# An antibody around a loop proline of a DUF2442 protein

A loop proline lay at the centre of this site on a DUF2442 domain-containing protein from Cyanophyceae, and both chains of an antibody Fv converged on it. All structures and binding effects described here were computed from models, not measured.

Target sequence: MDSYDVGSIMTNSIPIDPDIQQQIDNARHQEEVLEKREPRAKRAWFNPVDNTIEIELKTGVRASFPIHLLQGLQGATSEQLADVEISPSGYGLHWKSLDADLAVPALMSQIFGSRAWMAELERTGQLIKEEV

Starting antibody: VH: EVQLVESGGGLVQPGGSLRLSCAASGFTFSDYNMSWVRQAPGKGLEWVSVIYINGKTYYADSVKGRFTISRHNSKNTLYLQMNSLRAEDTAVYYCARVDYALDVWGQGTTVTVSS VL: DIVMTQSPSFLSASVGDRVTITCRASQGIYNVLAWYQQKPGKAPKLLIYAANILQSGVPSRFSGSGSGTEFTLTISSLQPEDFATYYCQQDFSTDSLTFGQGTKLEIK

In silico complex, binder last:
């Protein structure tokens, strides 16, 4: 037996109100558009108070990434971390003084470096927030 | 309607100067990186310069030190100051908006550098 | 700089044909590749960004594929209005936006 589907019930018994149908169609269209849009940065900066890299996406969504998760940024000074640049379309974050690069779509999928780096974070338990 | 309109092209002698303008409308100009791209007669597209929303600028090696990109956000205008012009700078110059790629282009303005 | 190399430089095809244009990057650029169409006397027009995403208003006969260093633009059924020159372009690096040399497509 398949999962419950409200649309199937309505199709079998009761015609959908045209206004409600239009709302459903609009939501599906917006979902399709959003699913096709890869995240890209508009701005990026270092937050020394929280020790995070902050990004603002072109959509206005903001995300914060703790430095200790991000491959290539360990042991960096605040001045080095603050010297982050983004590519013209917002795909990449680049720290020239550290020779470090991160991809914004990868960060938004919680991939903070190479496969080896991610495996090391898992082995050392760094993907689980520690209790104080 | 999102629109970019270039102006300021013309005939200039080698060693001369020109300033190109690009008027933007239909979008929040200060939210986008902006670029100049040129095309010499019968040739392909060549990137010239980019200016970021934070004011950082970058240039193709062929124009570095001679060209200056700038923007005036309250006037919705992008500029390209071209100094020490050479015959090889002869081209149609396009301004373009940078989004996921160069998604909006102007119609271009023609610069001819000739004796 | 990342060098973008297109092939072929010139292509002649008939209406209804399937056409493929290839672009090669001199180093990996992930999916950060765009395709542009330029008709004679007109500004370029964005067709595809992020290697395979159609720009709004572009006909579905256009498609893109590839990642890393090898990319393709495909027109599934060539139309008379597709007579144009096509360019690929990368913006992976912070300080450049390099184009391929272009592919001129003529329609018989």
């Amino acid at each position: 037996m398949d999962s419950y589907d409200v649309g199937s019930i309505m199709t079998n018994s009761i015609p959908i109100d045209p206004d409600i149908q239009q709302q459903i169609d609009n939501a599906r269209h917006q979902e399709e558009v959003l699913e096709k849009r890869e995240p890209r940065a508009k701005r990026a900066w270092f937050n020394p108070v929280d020790n995070t890299i902050e990004i603002e996406l072109k959509t206005g969504v903001r995300a914060s990434f703790p430095i200790h998760l991000l491959q290539g940024l360990q042991g960096a000074t605040s001045e080095q971390l603050a010297d982050v640049e983004i590519s013209p379309s917002g795909y990449g974050l680049h720290w020239k003084s550290l020779d470090a690069d991160l991809a914004v779509p990868a960060l938004m999928s919680q991939i903070f470096g190479s496969r080896a780096w991610m495996a090391e974070l898992e082995r050392t338990g760094q993907l689980i927030k520690e209790e104080v | 309607e999102v629109q970019l309109v270039e102006s300021g092209g013309g005939l200039v002698q080698p060693g001369g100067s020109l300033r190109l303008s690009c008027a933007a409308s239909g979008f929040t100009f200060s939210d986008y990186n902006m670029s100049w791209v040129r095309q010499a007669p019968g040739k392909g597209l060549e990137w010239v310069s980019v200016i970021y929303i934070n004011g950082k600028t970058y240039y193709a090696d062929s124009v570095k030190g001679r060209f200056t990109i700038s923007r005036h956000n309250s006037k919705n205008t992008l500029y390209l100051q071209m100094n020490s012009l050479r015959a090889e700078d002869t081209a149609v110059y396009y301004c373009a908006r940078v989004d996921y790629a160069l998604d909006v282009w102007g119609q271009g303005t023609t610069v001819t550098v000739s004796s | 700089d990342i060098v973008m190399t297109q092939s072929p430089s010139f292509l002649s095809a008939s209406v209804g044909d399937r056409v493929t244009i290839t672009c090669r990057a001199s180093q990996g650029i992930y999916n950060v590749l765009a395709w542009y169409q330029q008709k004679p006397g007109k500004a370029p027009k964005l067709l595809i960004y992020a290697a395979n995403i159609l720009q709004s208003g572009v006909p579905s006969r256009f498609s893109g594929s590839g990642s890393g260093t090898e990319f393709t633009l495909t027109i599934s059924s060539l139309q008379p209005e597709d007579f144009a020159t096509y360019y690929c372009q990368q913006d992976f690096s912070t300080d450049s936006l390099t184009f391929g040399q272009g592919t001129k497509l003529e329609i018989k």

Numbering is sequential along each chain and follows no antibody convention. The proline, target P88, initially touched heavy-chain Y52 and V98 and light-chain D91 and L97, while heavy-chain N33 hydrogen-bonded to its backbone. Each design was made from and compared with the best so far, called the parent.

## The CDR-H3 and CDR-L3 contacts

Carrying heavy-chain D99Y and light-chain S93M, the first design was predicted to bind like the parent, which was retained. In CDR-H3, tyrosine packing replaced a salt bridge to target K58, while the CDR-L3 methionine, like the serine, only grazed the target. The packing may have offset the lost charge pair.

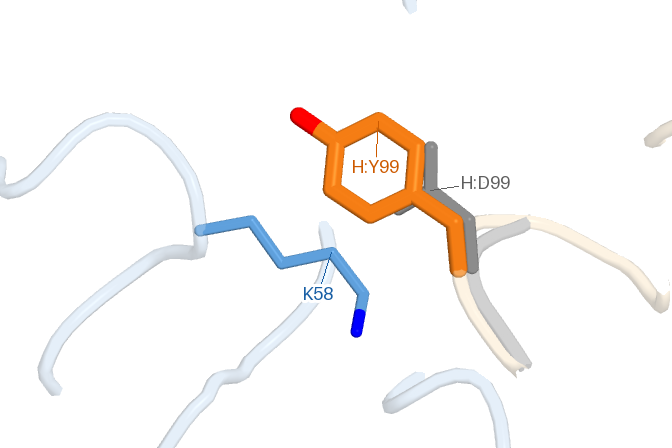
Heavy-chain D99Y beside target K58, with the old side chain gray, the new one orange and the target blue. In every panel, a dashed line is a polar contact in that particular model; the description keeps to bonds found in a majority of the models.

In a word, the prediction for light-chain F92Y with L97I was "better", and both were carried forward. Light-chain Y92 kept the aromatic contact with target Y91 and added a hydrogen bond from its own backbone to target H94. Isoleucine covered target P88 as leucine had. The new bond plausibly helped, although neither substitution was tested alone.

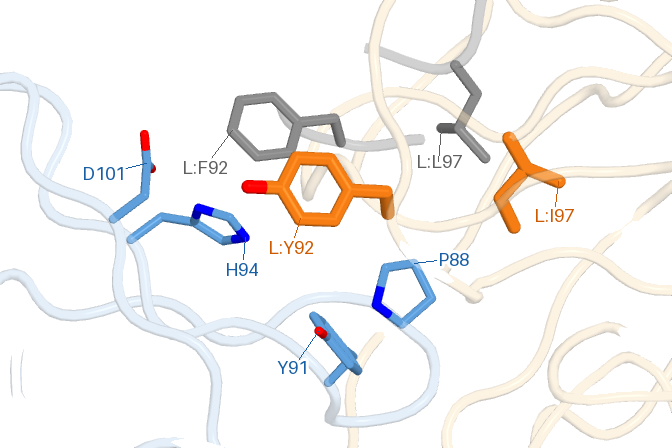
Light-chain F92Y and L97I with target P88, Y91 and H94.

## Around the proline loop

For the design with heavy-chain Y58T, V98E and D99T and light-chain T94S, binding was expected to be far weaker than the parent's, and the parent stayed. No reliable pose emerged. Heavy-chain Y58 had hydrogen-bonded to target E85, and V98 had rested on target P88. Shortening the former and putting a charge beside the nonpolar proline ring were both possible costs.

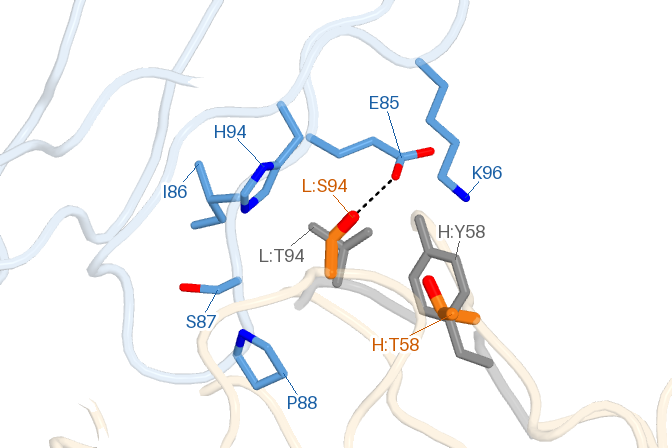
Light-chain T94S and heavy-chain Y58T near target E85, I86 and H94.

The variant with heavy-chain Y58N and V98L and light-chain S56M and D91Y was a far weaker predicted binder, could not be placed with confidence, and was dropped. Light-chain D91 had hydrogen-bonded to both the backbone and side chain of target S89, an arrangement that a bulky tyrosine probably could not reproduce.

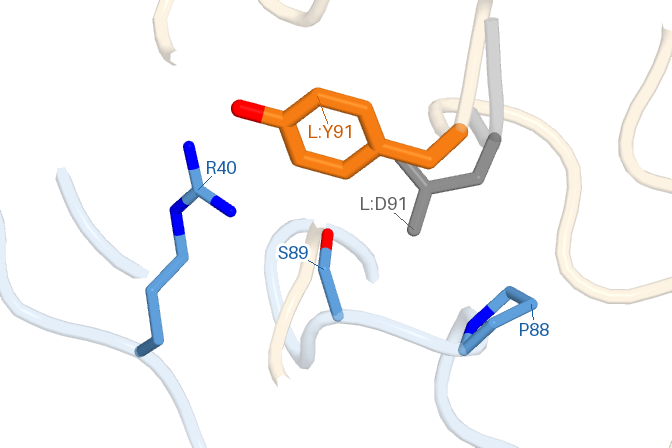
Light-chain D91Y laid onto the parent's pose, with target R40, P88 and S89.

Next came light-chain S93M with I97P, which worsened predicted binding and was not kept. The new proline scarcely reached target P88, where isoleucine had packed. The pose shifted, and the methionine settled against target Y91, G92, D101 and A103. Since S93M had appeared earlier in a neutral design, I97P was the likelier cause.

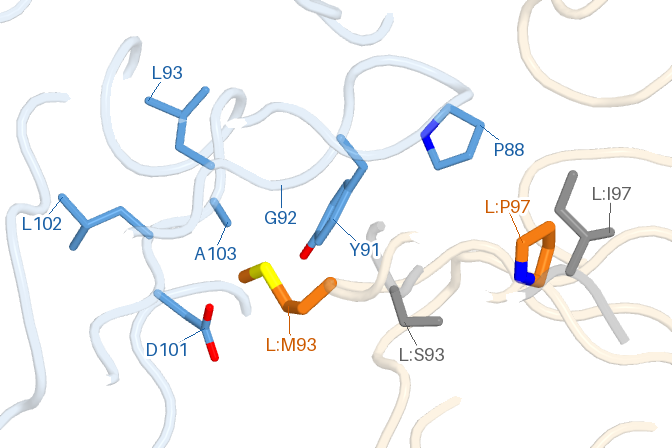
Light-chain S93M and I97P with target P88, Y91, G92, D101 and A103.

Heavy-chain Y58F, V98I and Y100S with light-chain S93H, against the parent: weaker in the model, and discarded. Phenylalanine lacked the hydroxyl that had bonded to target E85. Serine made a backbone hydrogen bond to target R40 but gave up the tyrosine's packing on target E38, R40 and K58. These losses apparently outweighed the isoleucine's added contact with target S89, while the histidine made only glancing contacts.

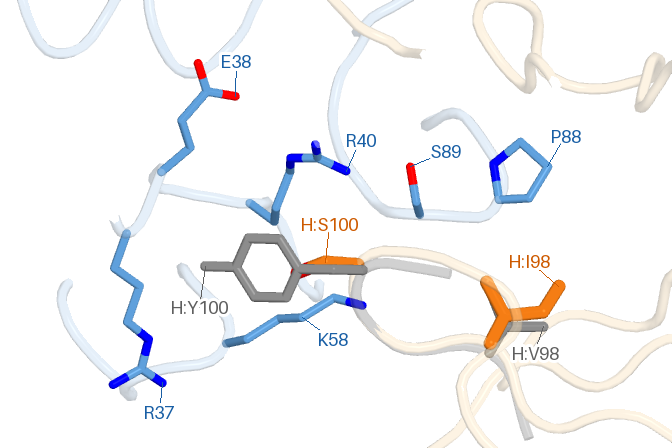
Heavy-chain Y100S and V98I with target E38, R40, K58, P88 and S89.

Carrying light-chain S56L, D91G, Y92N and I97T, the antibody was predicted to bind far worse, had no dependable pose, and was set aside. Light-chain S56 had made no steady contact, but the other replaced residues had held target P88, S89 and Y91. Their smaller replacements probably left that loop poorly supported.

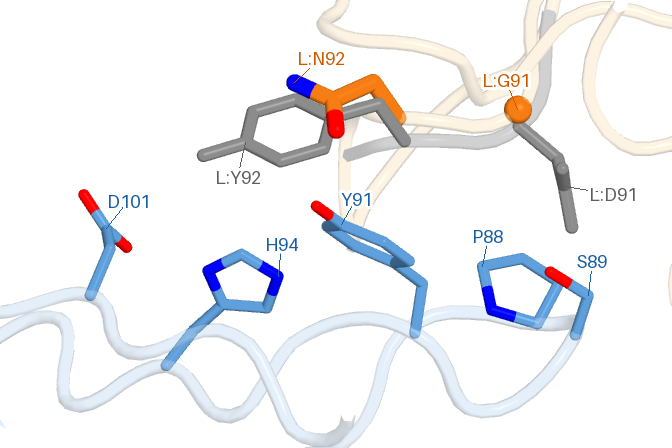
Light-chain Y92N and D91G laid onto the parent's pose, with target P88, S89, Y91 and H94.

## The lysines bordering the site

The one-word forecast for heavy-chain A101G with light-chain D95R was "better", and this design became the parent. The contacts did not readily explain it. Arginine replaced a salt bridge to target K96 with a like-charge encounter, and heavy-chain position 101 made no steady contact before or after. Heavy-chain Y100 did gain packing on target R37, perhaps because the adjacent glycine let CDR-H3 adjust.

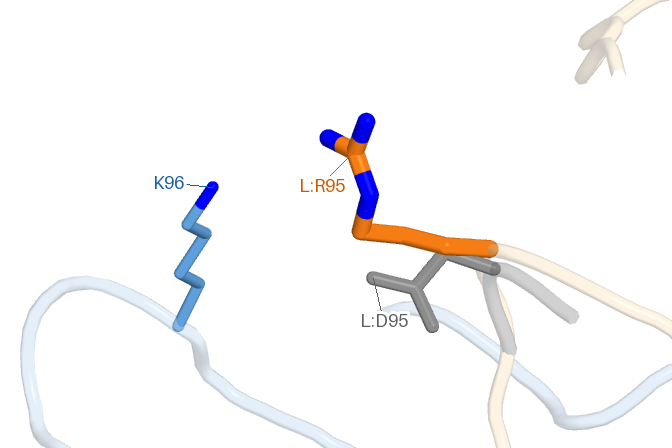
Light-chain D95R beside target K96.

For light-chain N52D with I53K, expected binding was on par with the parent's, so the pair was not adopted. Neither CDR-L2 position had steadily touched the target, and the new lysine merely brushed target K36, consistent with a peripheral role.

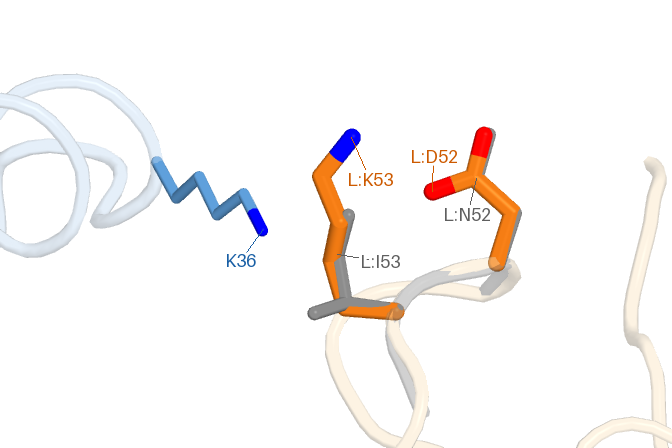
Light-chain I53K and N52D near target K36.

The variant with heavy-chain D99L and light-chain D91V was a far weaker binder by prediction, yielded no trustworthy pose, and was rejected. Hydrocarbon side chains could supply neither the salt bridge to target K58 nor the hydrogen bonds to target S89. Because heavy-chain D99 had been replaced in a neutral design, suspicion fell more on light-chain D91V.

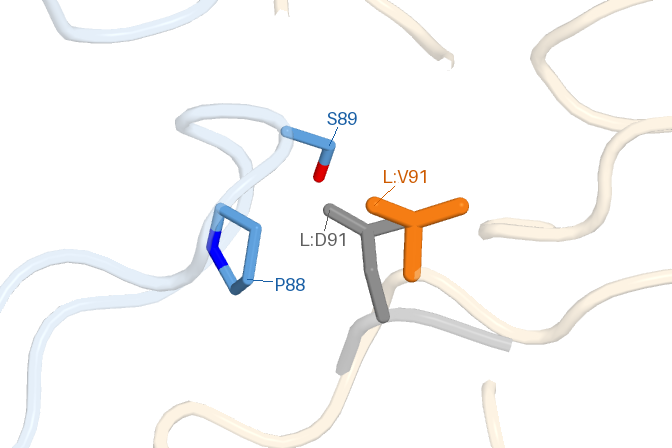
Light-chain D91V with target P88 and S89.

Then came heavy-chain D31A with Y52F, which weakened modelled binding and left the parent in place. Alanine in CDR-H1 lost the salt bridge to target K42. Phenylalanine in CDR-H2 still lay along target I86, S87 and P88 but could not hydrogen-bond to the I86 backbone. Either polar loss could have been responsible.

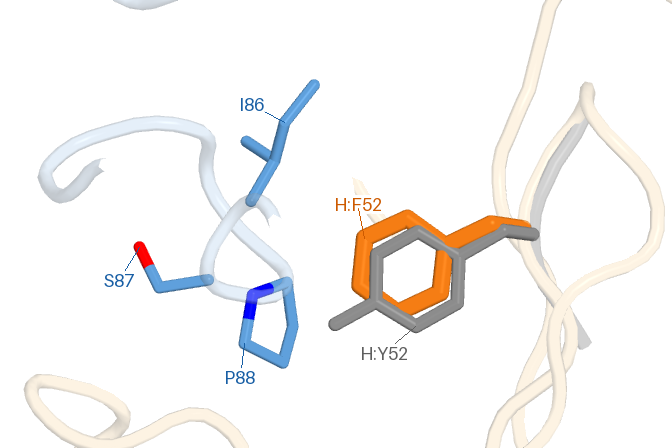
Heavy-chain Y52F against target I86, S87 and P88.

## The histidine strand and the helical flank

Heavy-chain T57A and V98I with light-chain I53K and T94P, against the parent: stronger by prediction, and all carried forward. Isoleucine extended the valine's contact with target P88 to S89, although light-chain D91 lost its packing there. Proline kept the threonine's contacts with target E85 and H94, but not S87, which gained a hydrogen bond from the backbone of light-chain Y92. The alanine and lysine made little or no contact. Proline may have stiffened CDR-L3 in a useful shape, but no substitution was isolated.

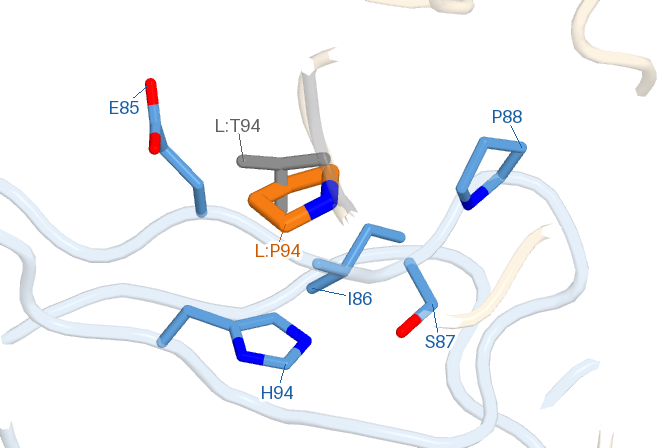
Light-chain T94P with target E85, S87 and H94, the old binder laid onto the new pose.

Carrying light-chain Y92F and P94T, both returns to starting residues, the next design was predicted to bind far worse and was not kept. Phenylalanine still touched target Y91, but the position lost its packing on target H94 and its backbone bonds to S87 and H94. Threonine met target S87 instead of E85. This suggested that tyrosine, proline or both positioned the CDR-L3 backbone.

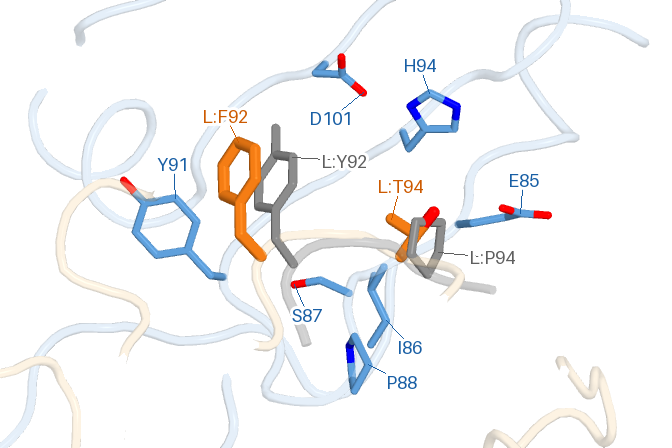
Light-chain P94T and Y92F with target E85, S87, Y91 and H94.

Put briefly, the prediction for light-chain N31R, V32H, Q55R and Y92H was "far worse", and the parent stood. In CDR-L1, R31 lost the asparagine's hydrogen bond to target E38, though H32 still packed against target Y91. Light-chain H92 held target H94 but released Y91 and S87. Heavy-chain contacts with target K42 and K58 also suffered, suggesting a disturbance across the interface.

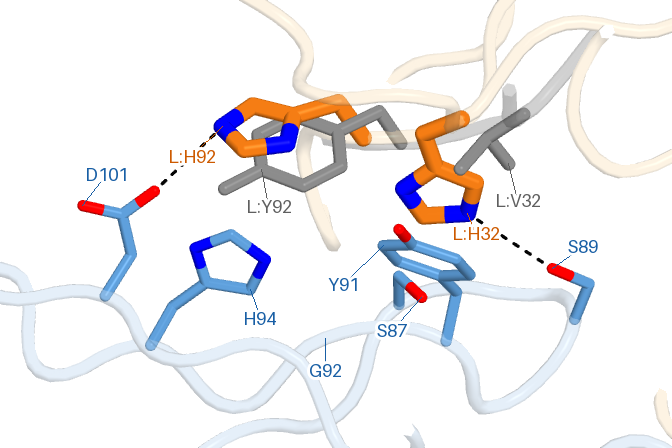
Light-chain Y92H and V32H with target S87, Y91 and H94.

For heavy-chain N33S, D99G and Y100T with light-chain N31L, binding was expected to be far weaker, and the design was dropped. In the parent, heavy-chain D99 paired with target K36 and K58, heavy-chain Y100 and light-chain N31 bonded to target E38, and heavy-chain N33 held the target P88 backbone. Replacing them together probably removed too much, although no credible pose was available to show it.

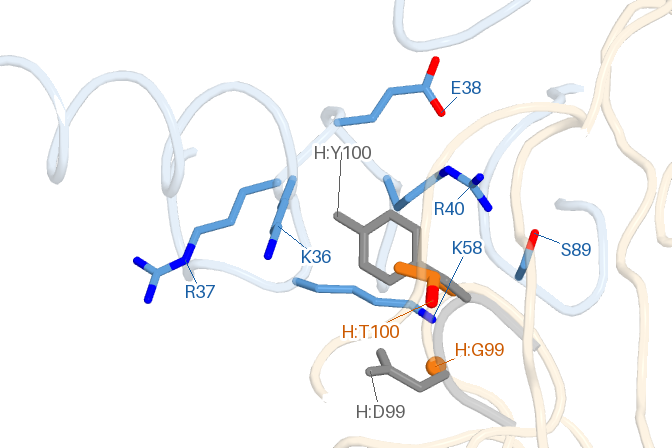
Heavy-chain Y100T and D99G with target K36, E38, R40 and K58.

## The whole interface

The best design overall carried heavy-chain T57A, V98I and A101G and light-chain I53K, F92Y, T94P, D95R and L97I. It was predicted to bind far better than the starting antibody, through a confidently modelled interface in which light-chain R95 formed a salt bridge with target E85 while remaining near target K96.

Final antibody: VH: EVQLVESGGGLVQPGGSLRLSCAASGFTFSDYNMSWVRQAPGKGLEWVSVIYINGKAYYADSVKGRFTISRHNSKNTLYLQMNSLRAEDTAVYYCARIDYGLDVWGQGTTVTVSS VL: DIVMTQSPSFLSASVGDRVTITCRASQGIYNVLAWYQQKPGKAPKLLIYAANKLQSGVPSRFSGSGSGTEFTLTISSLQPEDFATYYCQQDYSPRSITFGQGTKLEIK

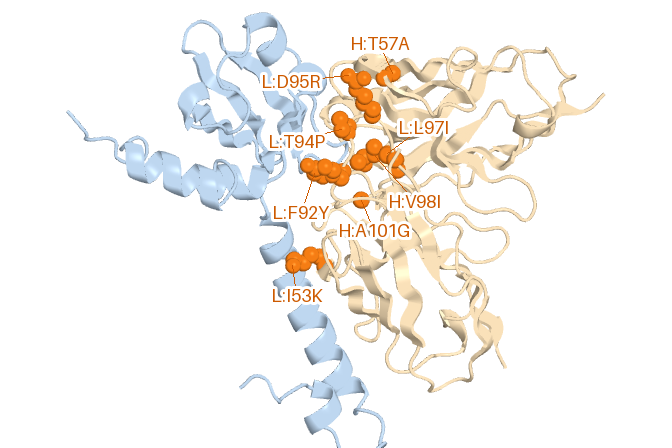
The final complex, with the target pale blue, the antibody pale orange and side chains that differ from the start as orange spheres.

The predictions favored a nonpolar cradle for target P88, with isoleucines at heavy-chain 98 and light-chain 97, edged by hydrogen bonds from heavy-chain N33 and Y52 and light-chain D91. Beside target Y91 and H94, they favored tyrosine at light-chain 92 with proline at 94. On the flanks, they favored keeping the ring of heavy-chain Y100, the hydroxyl of heavy-chain Y58, the amide of light-chain N31 and the heavy-chain aspartates facing target lysines, although tyrosine was once tolerated in place of D99.

They disfavored designs that replaced light-chain D91, shrank the contacting aromatic residues, removed tyrosine hydroxyls or put proline at light-chain 97. Because substitutions always came in groups, each single-position preference remained an inference.